The target is Down syndrome cell adhesion molecule (Dscam), isoform AK, from Drosophila melanogaster.

Target sequence: GASGSVPPSIAPFSFGDDPVNTGENAGVQCMVQKGDVPITIKWTLNSRPIINGEEGITILKLSPKTSVLNIAAVEQDHRGVFKCIAENKAGSSFTTSELKVN

Starting minibinder: NESEFKEVIKQAIVVSQVLKKEKDKKKKENLIESMKEIYKKLKKKAKESENEKLKKKAEKLLKEMEELMQ

This is the structural model for those sequences.
Amino acid sequence: GASGSVPPSIAPFSFGDDPVNTGENAGVQCMVQKGDVPITIKWTLNSRPIINGEEGITILKLSPKTSVLNIAAVEQDHRGVFKCIAENKAGSSFTTSELKVN
Amino acid sequence: NESEFKEVIKQAIVVSQVLKKEKDKKKKENLIESMKEIYKKLKKKAKESENEKLKKKAEKLLKEMEELMQ
């Protein structure tokens, strides 16, 4: 990829307005709209870094600009603010959504 | 190999679940592009596999994915 003069920008995502019951599925897409590749995409929950397979959370990088986060069966420990952070040589950006759990 | 087959099955399930919940047209189109690639890999792995249990699971997923991409 070319040396980046364009930093990442991320389309907003949402878990939705309503709380999710324990045992239900929840998932979101972090889609980078602008920015020169290569782009690093990372996730945090309540400011703590999370990676694929930790705490019942699946994270997949589908393409150079897309990561998905999925929780097959939500638990109380999953409640909080999920942040997607995208970074390249030109800079970084982030967007967040709160997962509410009943 | 069987490990790779299971990984593609996992990818198919995850992308399908996220797509079902996605409401934004552009983000749906982006997921569908990725789903097309996963679909091809899944179909190939199902054809090559000798594990009948995984093949049946994959065939069910392939049908679901076809409906989601419609």
């Amino acid at each position: 990829g070319a040396s980046g003069s364009v930093p990442p920008s991320i389309a907003p995502f949402s878990f939705g307005d309503d709380p999710v019951n324990t045992g239900e599925n929840a998932g979101v897409q972090c889609m980078v709209q602008k920015g020169d590749v290569p782009i690093t995409i990372k996730w945090t929950l309540n400011s703590r870094p999370i990676i694929n397979g930790e705490e019942g959370i699946t994270i997949l990088k589908l393409s150079p600009k897309t990561s998905v986060l999925n929780i097959a069966a939500v638990e109380q420990d999953h409640r909080g603010v999920f942040k997607c952070i995208a970074e390249n040589k030109a800079g970084s950006s982030f967007t967040t959504s709160e997962l509410k759990v009943n | 190999n069987e490990s790779e087959f299971k990984e593609v099955i996992k990818q198919a399930i995850v992308v399908s679940q996220v797509l079902k919940k996605e409401k934004d047209k552009k983000k749906k189109e982006n997921l569908i592009e990725s789903m097309k690639e996963i679909y091809k890999k899944l179909k190939k792995k199902a054809k090559e596999s000798e594990n009948e249990k995984l093949k049946k699971k994959a065939e069910k997923l392939l049908k679901e994915m076809e409906e989601l991409m419609q």

Every structure and binding effect described here is a computational prediction, not a measurement.

## Mutant 1

Following K10→L, K26→A and L31→H, the complex shows severely impaired predicted binding. In the parent sequence, L31 on helix 2 rests against the target's Q29, while both lysines are peripheral. The mutant has no reliable pose to inspect, but placing a polar ring in that packing position is a plausible cause.

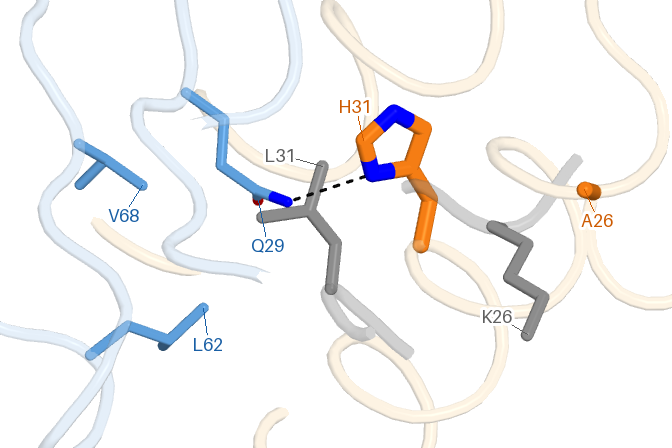
L31→H and K26→A near the target's Q29, L62 and V68, with old side chains gray, new ones orange and target residues blue. These views use one predicted model apiece and draw its polar contacts as dashes; the text goes by what most predictions agree on, which may be fewer bonds.

## Mutant 2

With E22→A and N30→T, interaction with the target is predicted to be strongly disfavoured. The binder's N30 hydrogen-bonds to the target's Q29 and T66 and leans on M31; threonine only grazes them, probably lacking the amide's reach. The binder's K27 also loses its backbone bond to target Q29, and the loop edit at 22 removes a faint contact there.

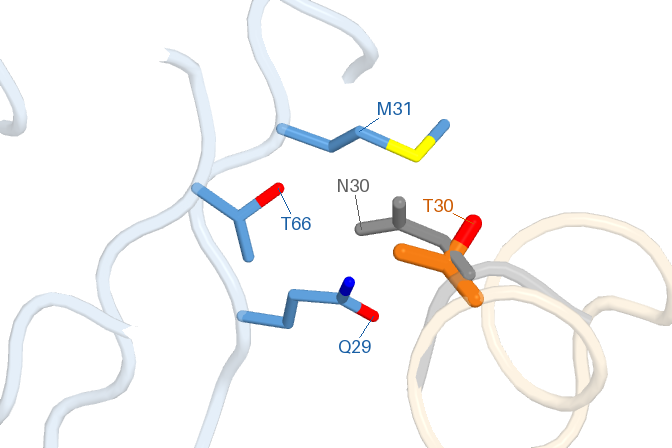
N30→T with the target's Q29, M31 and T66.

## Mutant 3

The K21→L, S34→T mutant is expected to lose affinity. Leucine spreads over the target's N25, A26 and G27 but cannot make the lysine's hydrogen bond to the N25 backbone, and the binder's V14, Q17 and V18 each lose some packing. Threonine meets the target's L62 much as serine does, so the visible damage lies along helix 1.

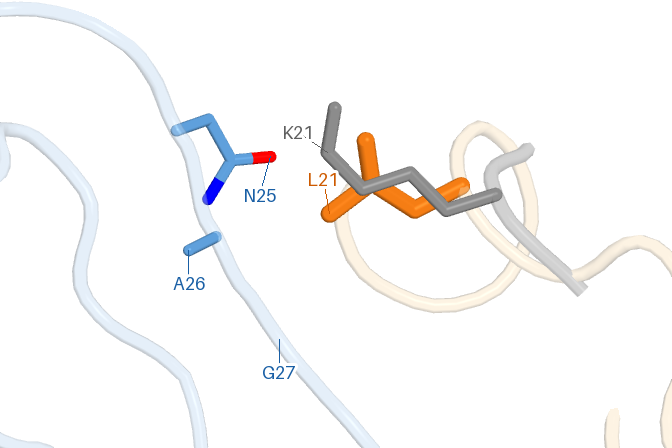
K21→L with the target's N25, A26 and G27.

## Mutant 4

For V14→F, V18→A and E22→K, predicted affinity falls far below that of the parent sequence. Both valines face the target's strands from helix 1: V14 covers T58, L60 and N70, and V18 covers G27, V28, V68 and N70. No dependable complex emerges. Enlarging one while shrinking the other may spoil the fit, though the charge reversal could also contribute.

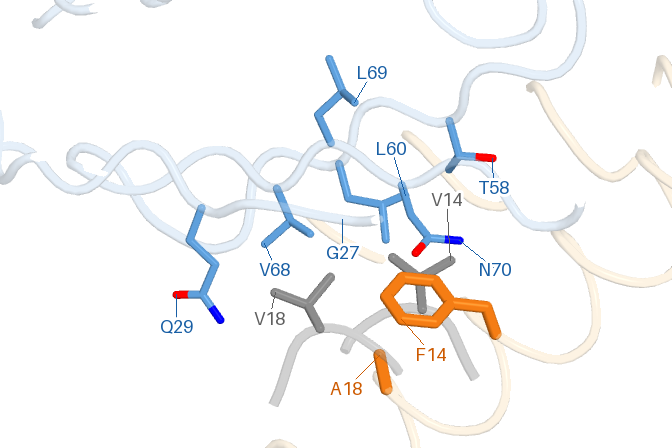
V14→F and V18→A with the target's G27, Q29, T58, L60, V68, L69 and N70.

## Mutant 5

After V15→I and V18→F, modelled binding is badly impaired. Isoleucine still meets the target's L62, and phenylalanine keeps the valine's partners. Although the binder's K21 gains a hydrogen bond to target N25, its Q11 leaves L60 and its V14 leaves T58 and N70. I suspect the added bulk props helix 1 away from the sheet.

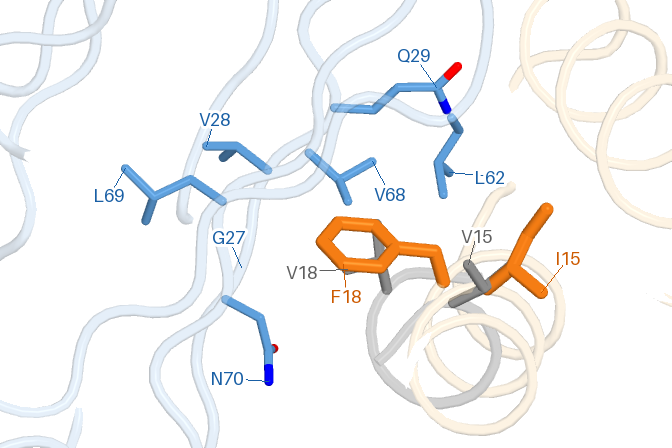
V18→F and V15→I with the target's G27, V28, Q29, L62, V68, L69 and N70.

## Mutant 6

Under E7→D and K27→R, the predicted interaction is essentially unaffected. Arginine preserves the bond to the target's P12 backbone, adds one to the Q29 backbone and trades M31 for F13, while its own backbone still bonds to Q29. Aspartate drops a marginal contact with target L60. With no net gain, the parent sequence stays.

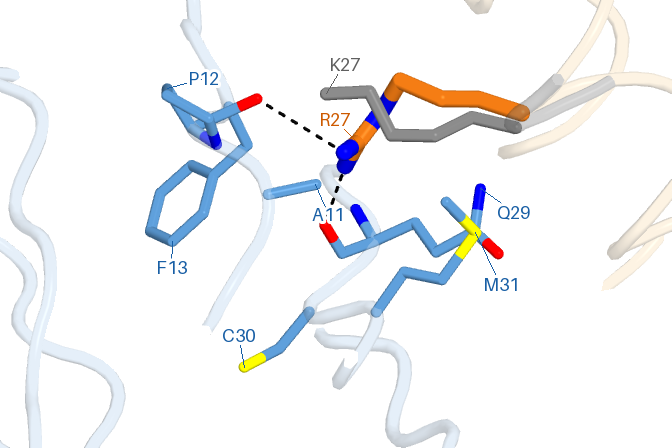
K27→R with the target's A11, P12, F13, Q29, C30 and M31.

## Mutant 7

The V14→K, E22→Q mutant is predicted to lose much of its affinity. The model cannot place it with confidence. Since the binder's V14 sits against the target's T58, L60 and N70, a long, charged side chain probably fits poorly there, although the loop edit cannot be cleared.

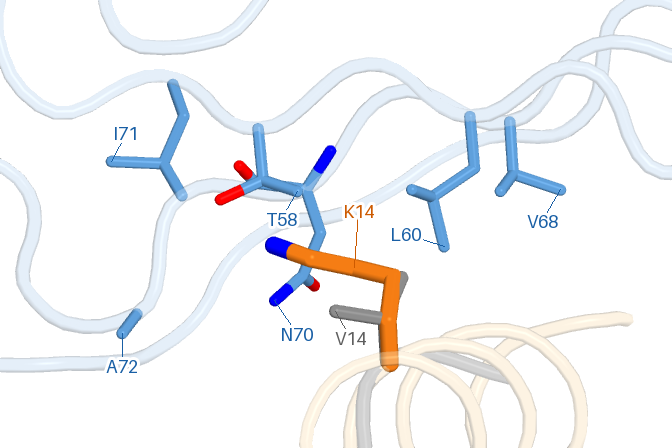
V14→K, laid onto the parent's pose, with the target's T58, L60, V68, N70, I71 and A72.

## Mutant 8

With Q17→F, K26→E and K27→Q, computed affinity stays about level, and the parent sequence is kept. Phenylalanine exchanges hydrogen bonds to the target's N25 and N70 for packing across N25 and A26. The binder's E26 settles against target M31, and its Q27 retains the bonds to P12 and Q29. Packing lost at the binder's V14, V18 and K21 may offset any gain.

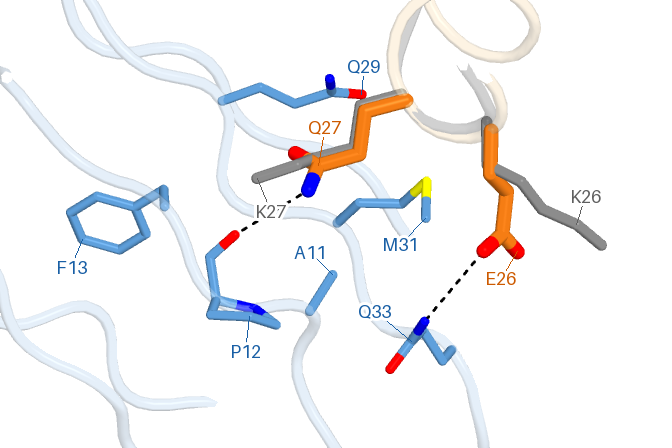
K27→Q and K26→E with the target's A11, P12, F13, Q29, M31 and Q33.

## Mutant 9

Following L31→F and I38→T, the complex shows a steep drop in predicted binding. The binder's I38 only brushes the target's L62, whereas L31 lies against Q29. The new pose is too uncertain to read, but this is another ring at 31, suggesting limited room. A polar residue at 38 might also loosen the binder's core.

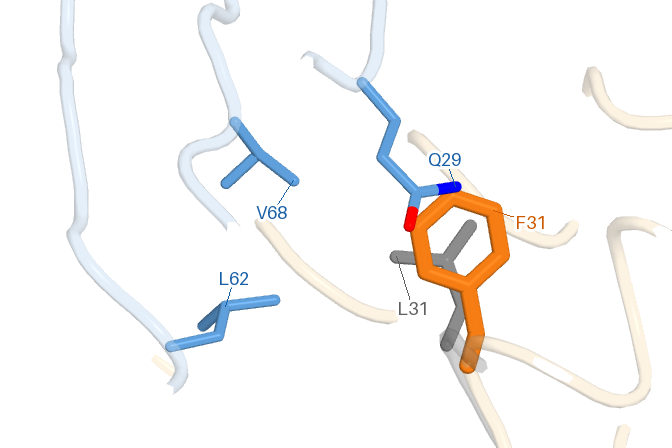
L31→F, laid onto the parent's pose, with the target's Q29, L62 and V68.

## Mutant 10

Under Q11→M, E22→R and S34→N, the modelled interaction is heavily disfavoured. In the parent sequence, Q11 lies on the target's L60 and S34 on L62. Methionine would seem a reasonable partner for leucine, while asparagine adds polar bulk beside one. Without a trustworthy pose, I cannot separate the edits.

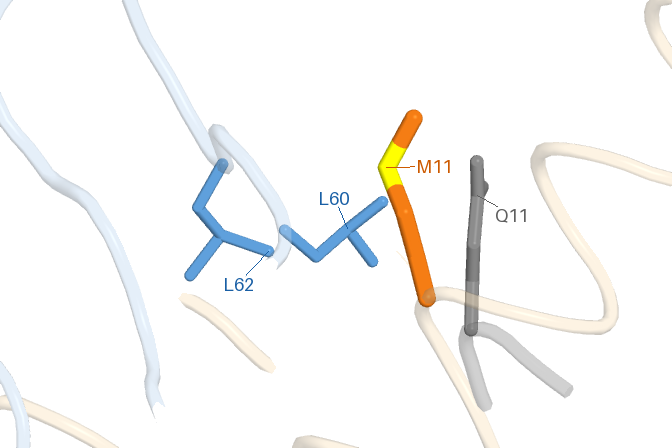
Q11→M with the target's L60 and L62.

## Mutant 11

The Q17→F, S34→G mutant is predicted to gain affinity, and it becomes the parent sequence. Phenylalanine again covers the target's N25 and A26 in place of the glutamine's hydrogen bonds, and glycine largely withdraws from L62. The binder's V14, V18 and K21 each shed some packing, so the contacts do not readily explain the gain. Q17→F also appears in the neutral mutant 8, hinting that less bulk at 34 helps, but the accompanying edits differ.

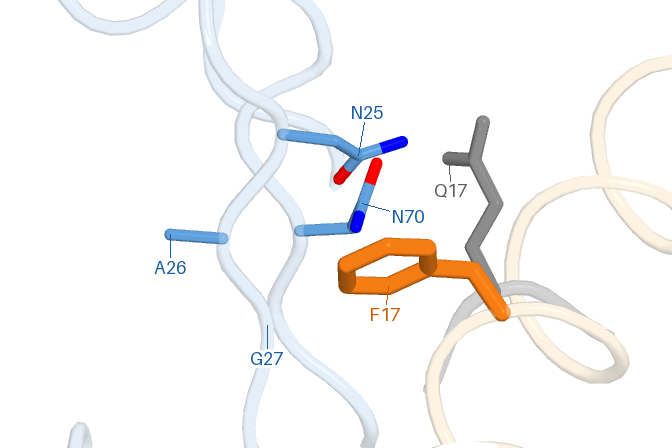
Q17→F with the target's N25, A26, G27 and N70.

## Mutant 12

For V18→T, K26→Y and K27→L, predicted affinity is diminished relative to the new parent sequence. Threonine keeps the target's V68 but loses G27 and V28, suggesting that a hydroxyl is unwelcome on this patch despite the valine-like shape. Tyrosine and leucine both reach target M31, and leucine gives up the bond to P12 while keeping its backbone bond to Q29.

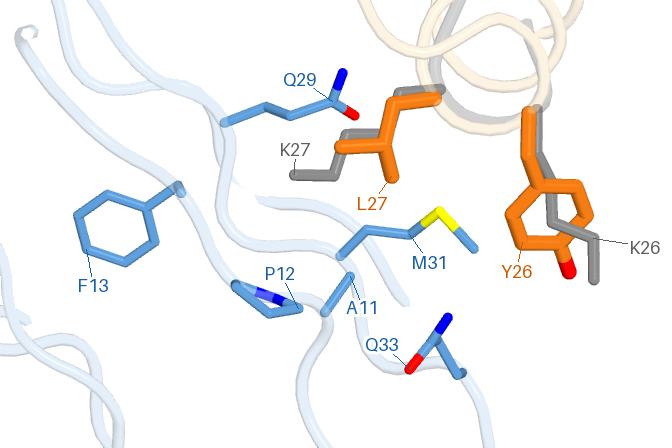
K27→L and K26→Y with the target's A11, P12, F13, Q29, M31 and Q33.

## Mutant 13

After N30→V and M35→A, computed binding is impaired. Valine cannot make the asparagine's hydrogen bonds to the target's Q29 and T66, the likeliest cost. The binder's V18 also shifts from target G27 and V68 toward Q29, and its F17 leaves A26. Position 35 only skims target L62 with either residue.

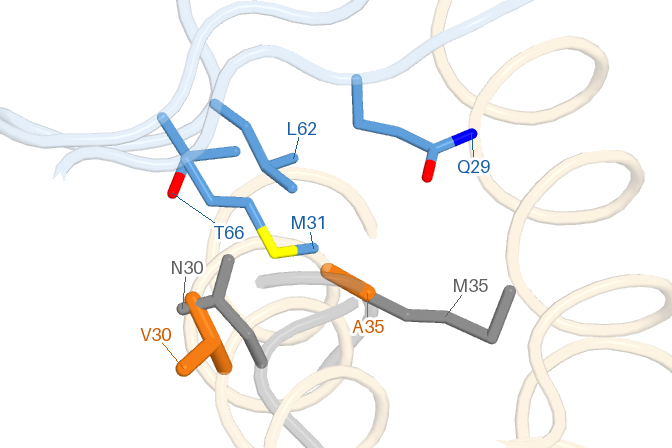
N30→V and M35→A with the target's Q29, M31, L62 and T66.

## Mutant 14

With K10→I, I13→A and S49→G, the predicted interaction is favoured, and all three edits carry forward. Isoleucine touches the target's T58 less than lysine does in the parent sequence, and positions 13 and 49 make no lasting contact before or after. The interface offers no explanation; an effect on the binder's own fold is possible.

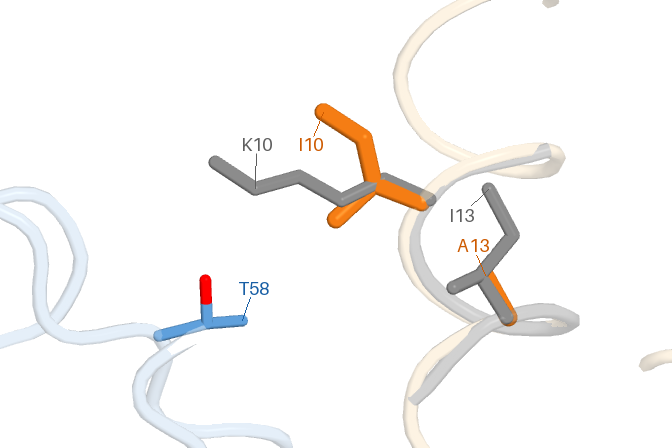
K10→I and I13→A with the target's T58.

## Mutant 15

The Q11→L, N30→F mutant is expected to lose affinity sharply. No credible docking is found. Phenylalanine removes the amide that bonds to the target's Q29 and T66 and adds considerable bulk, which fits the earlier losses at 30. Leucine, replacing the glutamine over target L60, may share the blame.

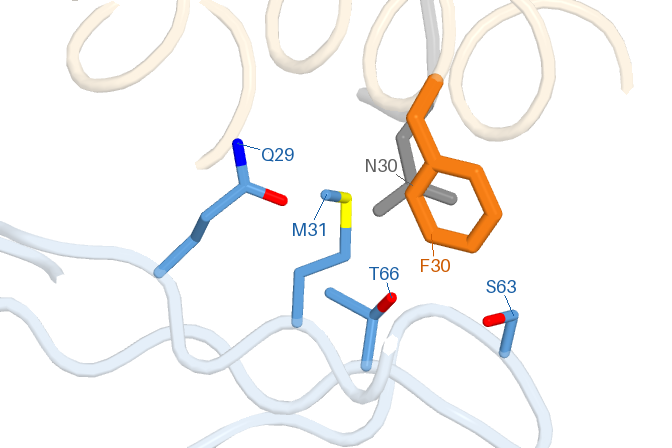
N30→F with the target's Q29, M31, S63 and T66.

## Mutant 16

For K26→V, N30→L and G34→V, modelled affinity is greatly diminished. The binding mode is again unresolved. Leucine is close to asparagine in size but cannot bond through its side chain to the target's Q29 and T66, and valine at 34 may crowd L62. The binder's K26 has only a glancing contact to lose.

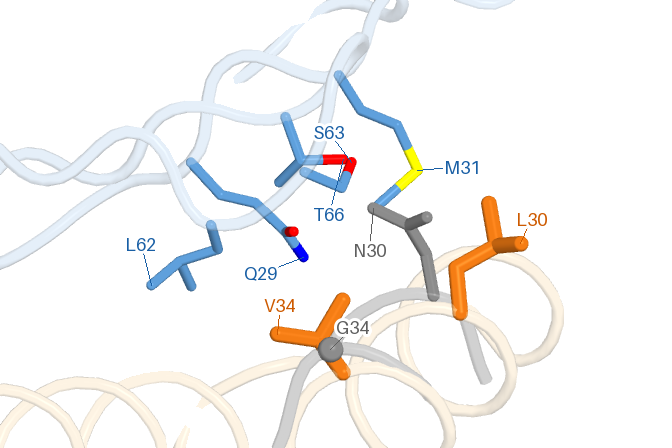
N30→L and G34→V with the target's Q29, M31, L62, S63 and T66.

## Mutant 17

Following V15→T, F17→Y and K26→R, the complex shows weaker predicted binding. Threonine loosens the valine's hold on the target's L62, tyrosine keeps N25 but loses A26, and arginine drifts clear of M31. Both helix 1 edits add a hydroxyl where nonpolar packing seems to serve better.

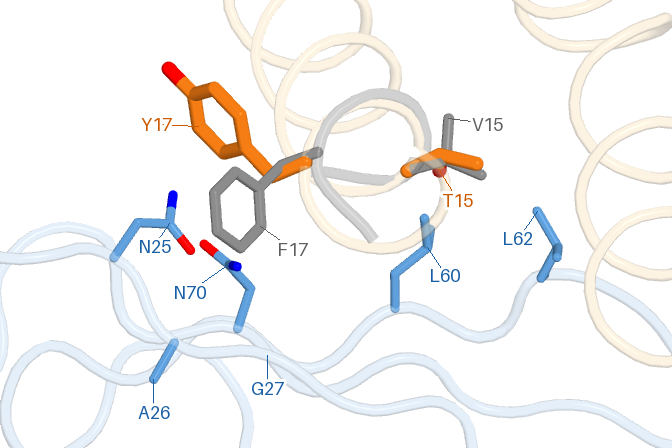
F17→Y and V15→T with the target's N25, A26, G27, L60, L62 and N70.

## Mutant 18

Under V14→A and K27→G, interaction with the target is predicted to be favoured, and both edits are kept. Alanine retains the target's N70 while releasing T58 and V68. Glycine forfeits target P12 and M31 but preserves the backbone bond to Q29. Elsewhere, the binder's E7 and E22 gain hydrogen bonds to target N52 and Q29, respectively, and its I10 settles onto T58. Trimming these side chains may let the binder seat more closely, though neither edit is tested alone.

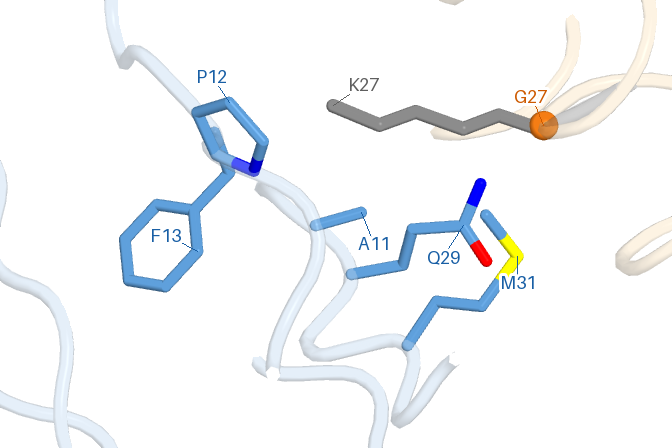
K27→G with the target's A11, P12, F13, Q29 and M31.

## The final design

Mutant 18 is the best overall, with a confidently modelled interface and far better predicted binding than the start. It carries K10→I, I13→A, V14→A, Q17→F, K27→G, S34→G and S49→G.

Final sequence: NESEFKEVIIQAAAVSFVLKKEKDKKGKENLIEGMKEIYKKLKKKAKEGENEKLKKKAEKLLKEMEELMQ

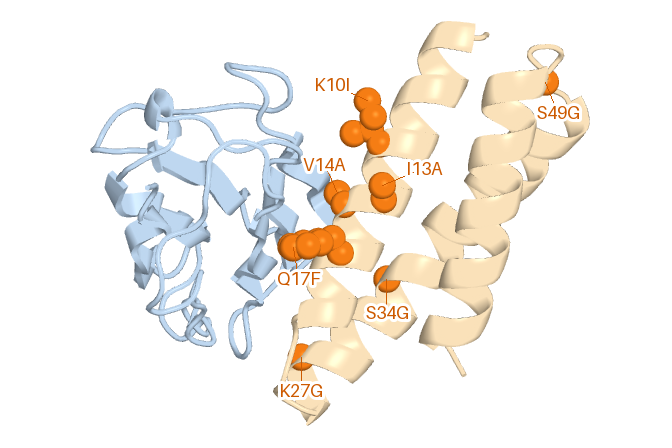
The final complex, with the target pale blue, the binder pale orange and side chains that differ from the start as orange spheres.

## What the target wants

The predictions favor a helix 1 that lies close against the target's strands, with compact nonpolar residues at the centre: alanine at 14 against target N70, valine at 15 against L62, and valine at 18 over G27, V28, Q29 and V68. Around them, the binder's F17 covers the target's N25 to G27, its I10 meets T58, its Q11 meets L60 and its E7 bonds to N52.

The target's Q29 is the polar hub. It is best served by asparagine at binder position 30, which also bonds to target T66, together with glutamate at 22, leucine at 31 and the backbone at 27, where the side chain appears dispensable. Glycine is favored at 34, beside target L62.

The models argue against bulk at 14, 18 and 34, added hydroxyls at 15, 17 and 18, and rings at 31. Every mutant replacing the binder's Q11, E22 or N30 also fares worse. Because all these edits come in combinations, the recurring patterns deserve more weight than any single substitution.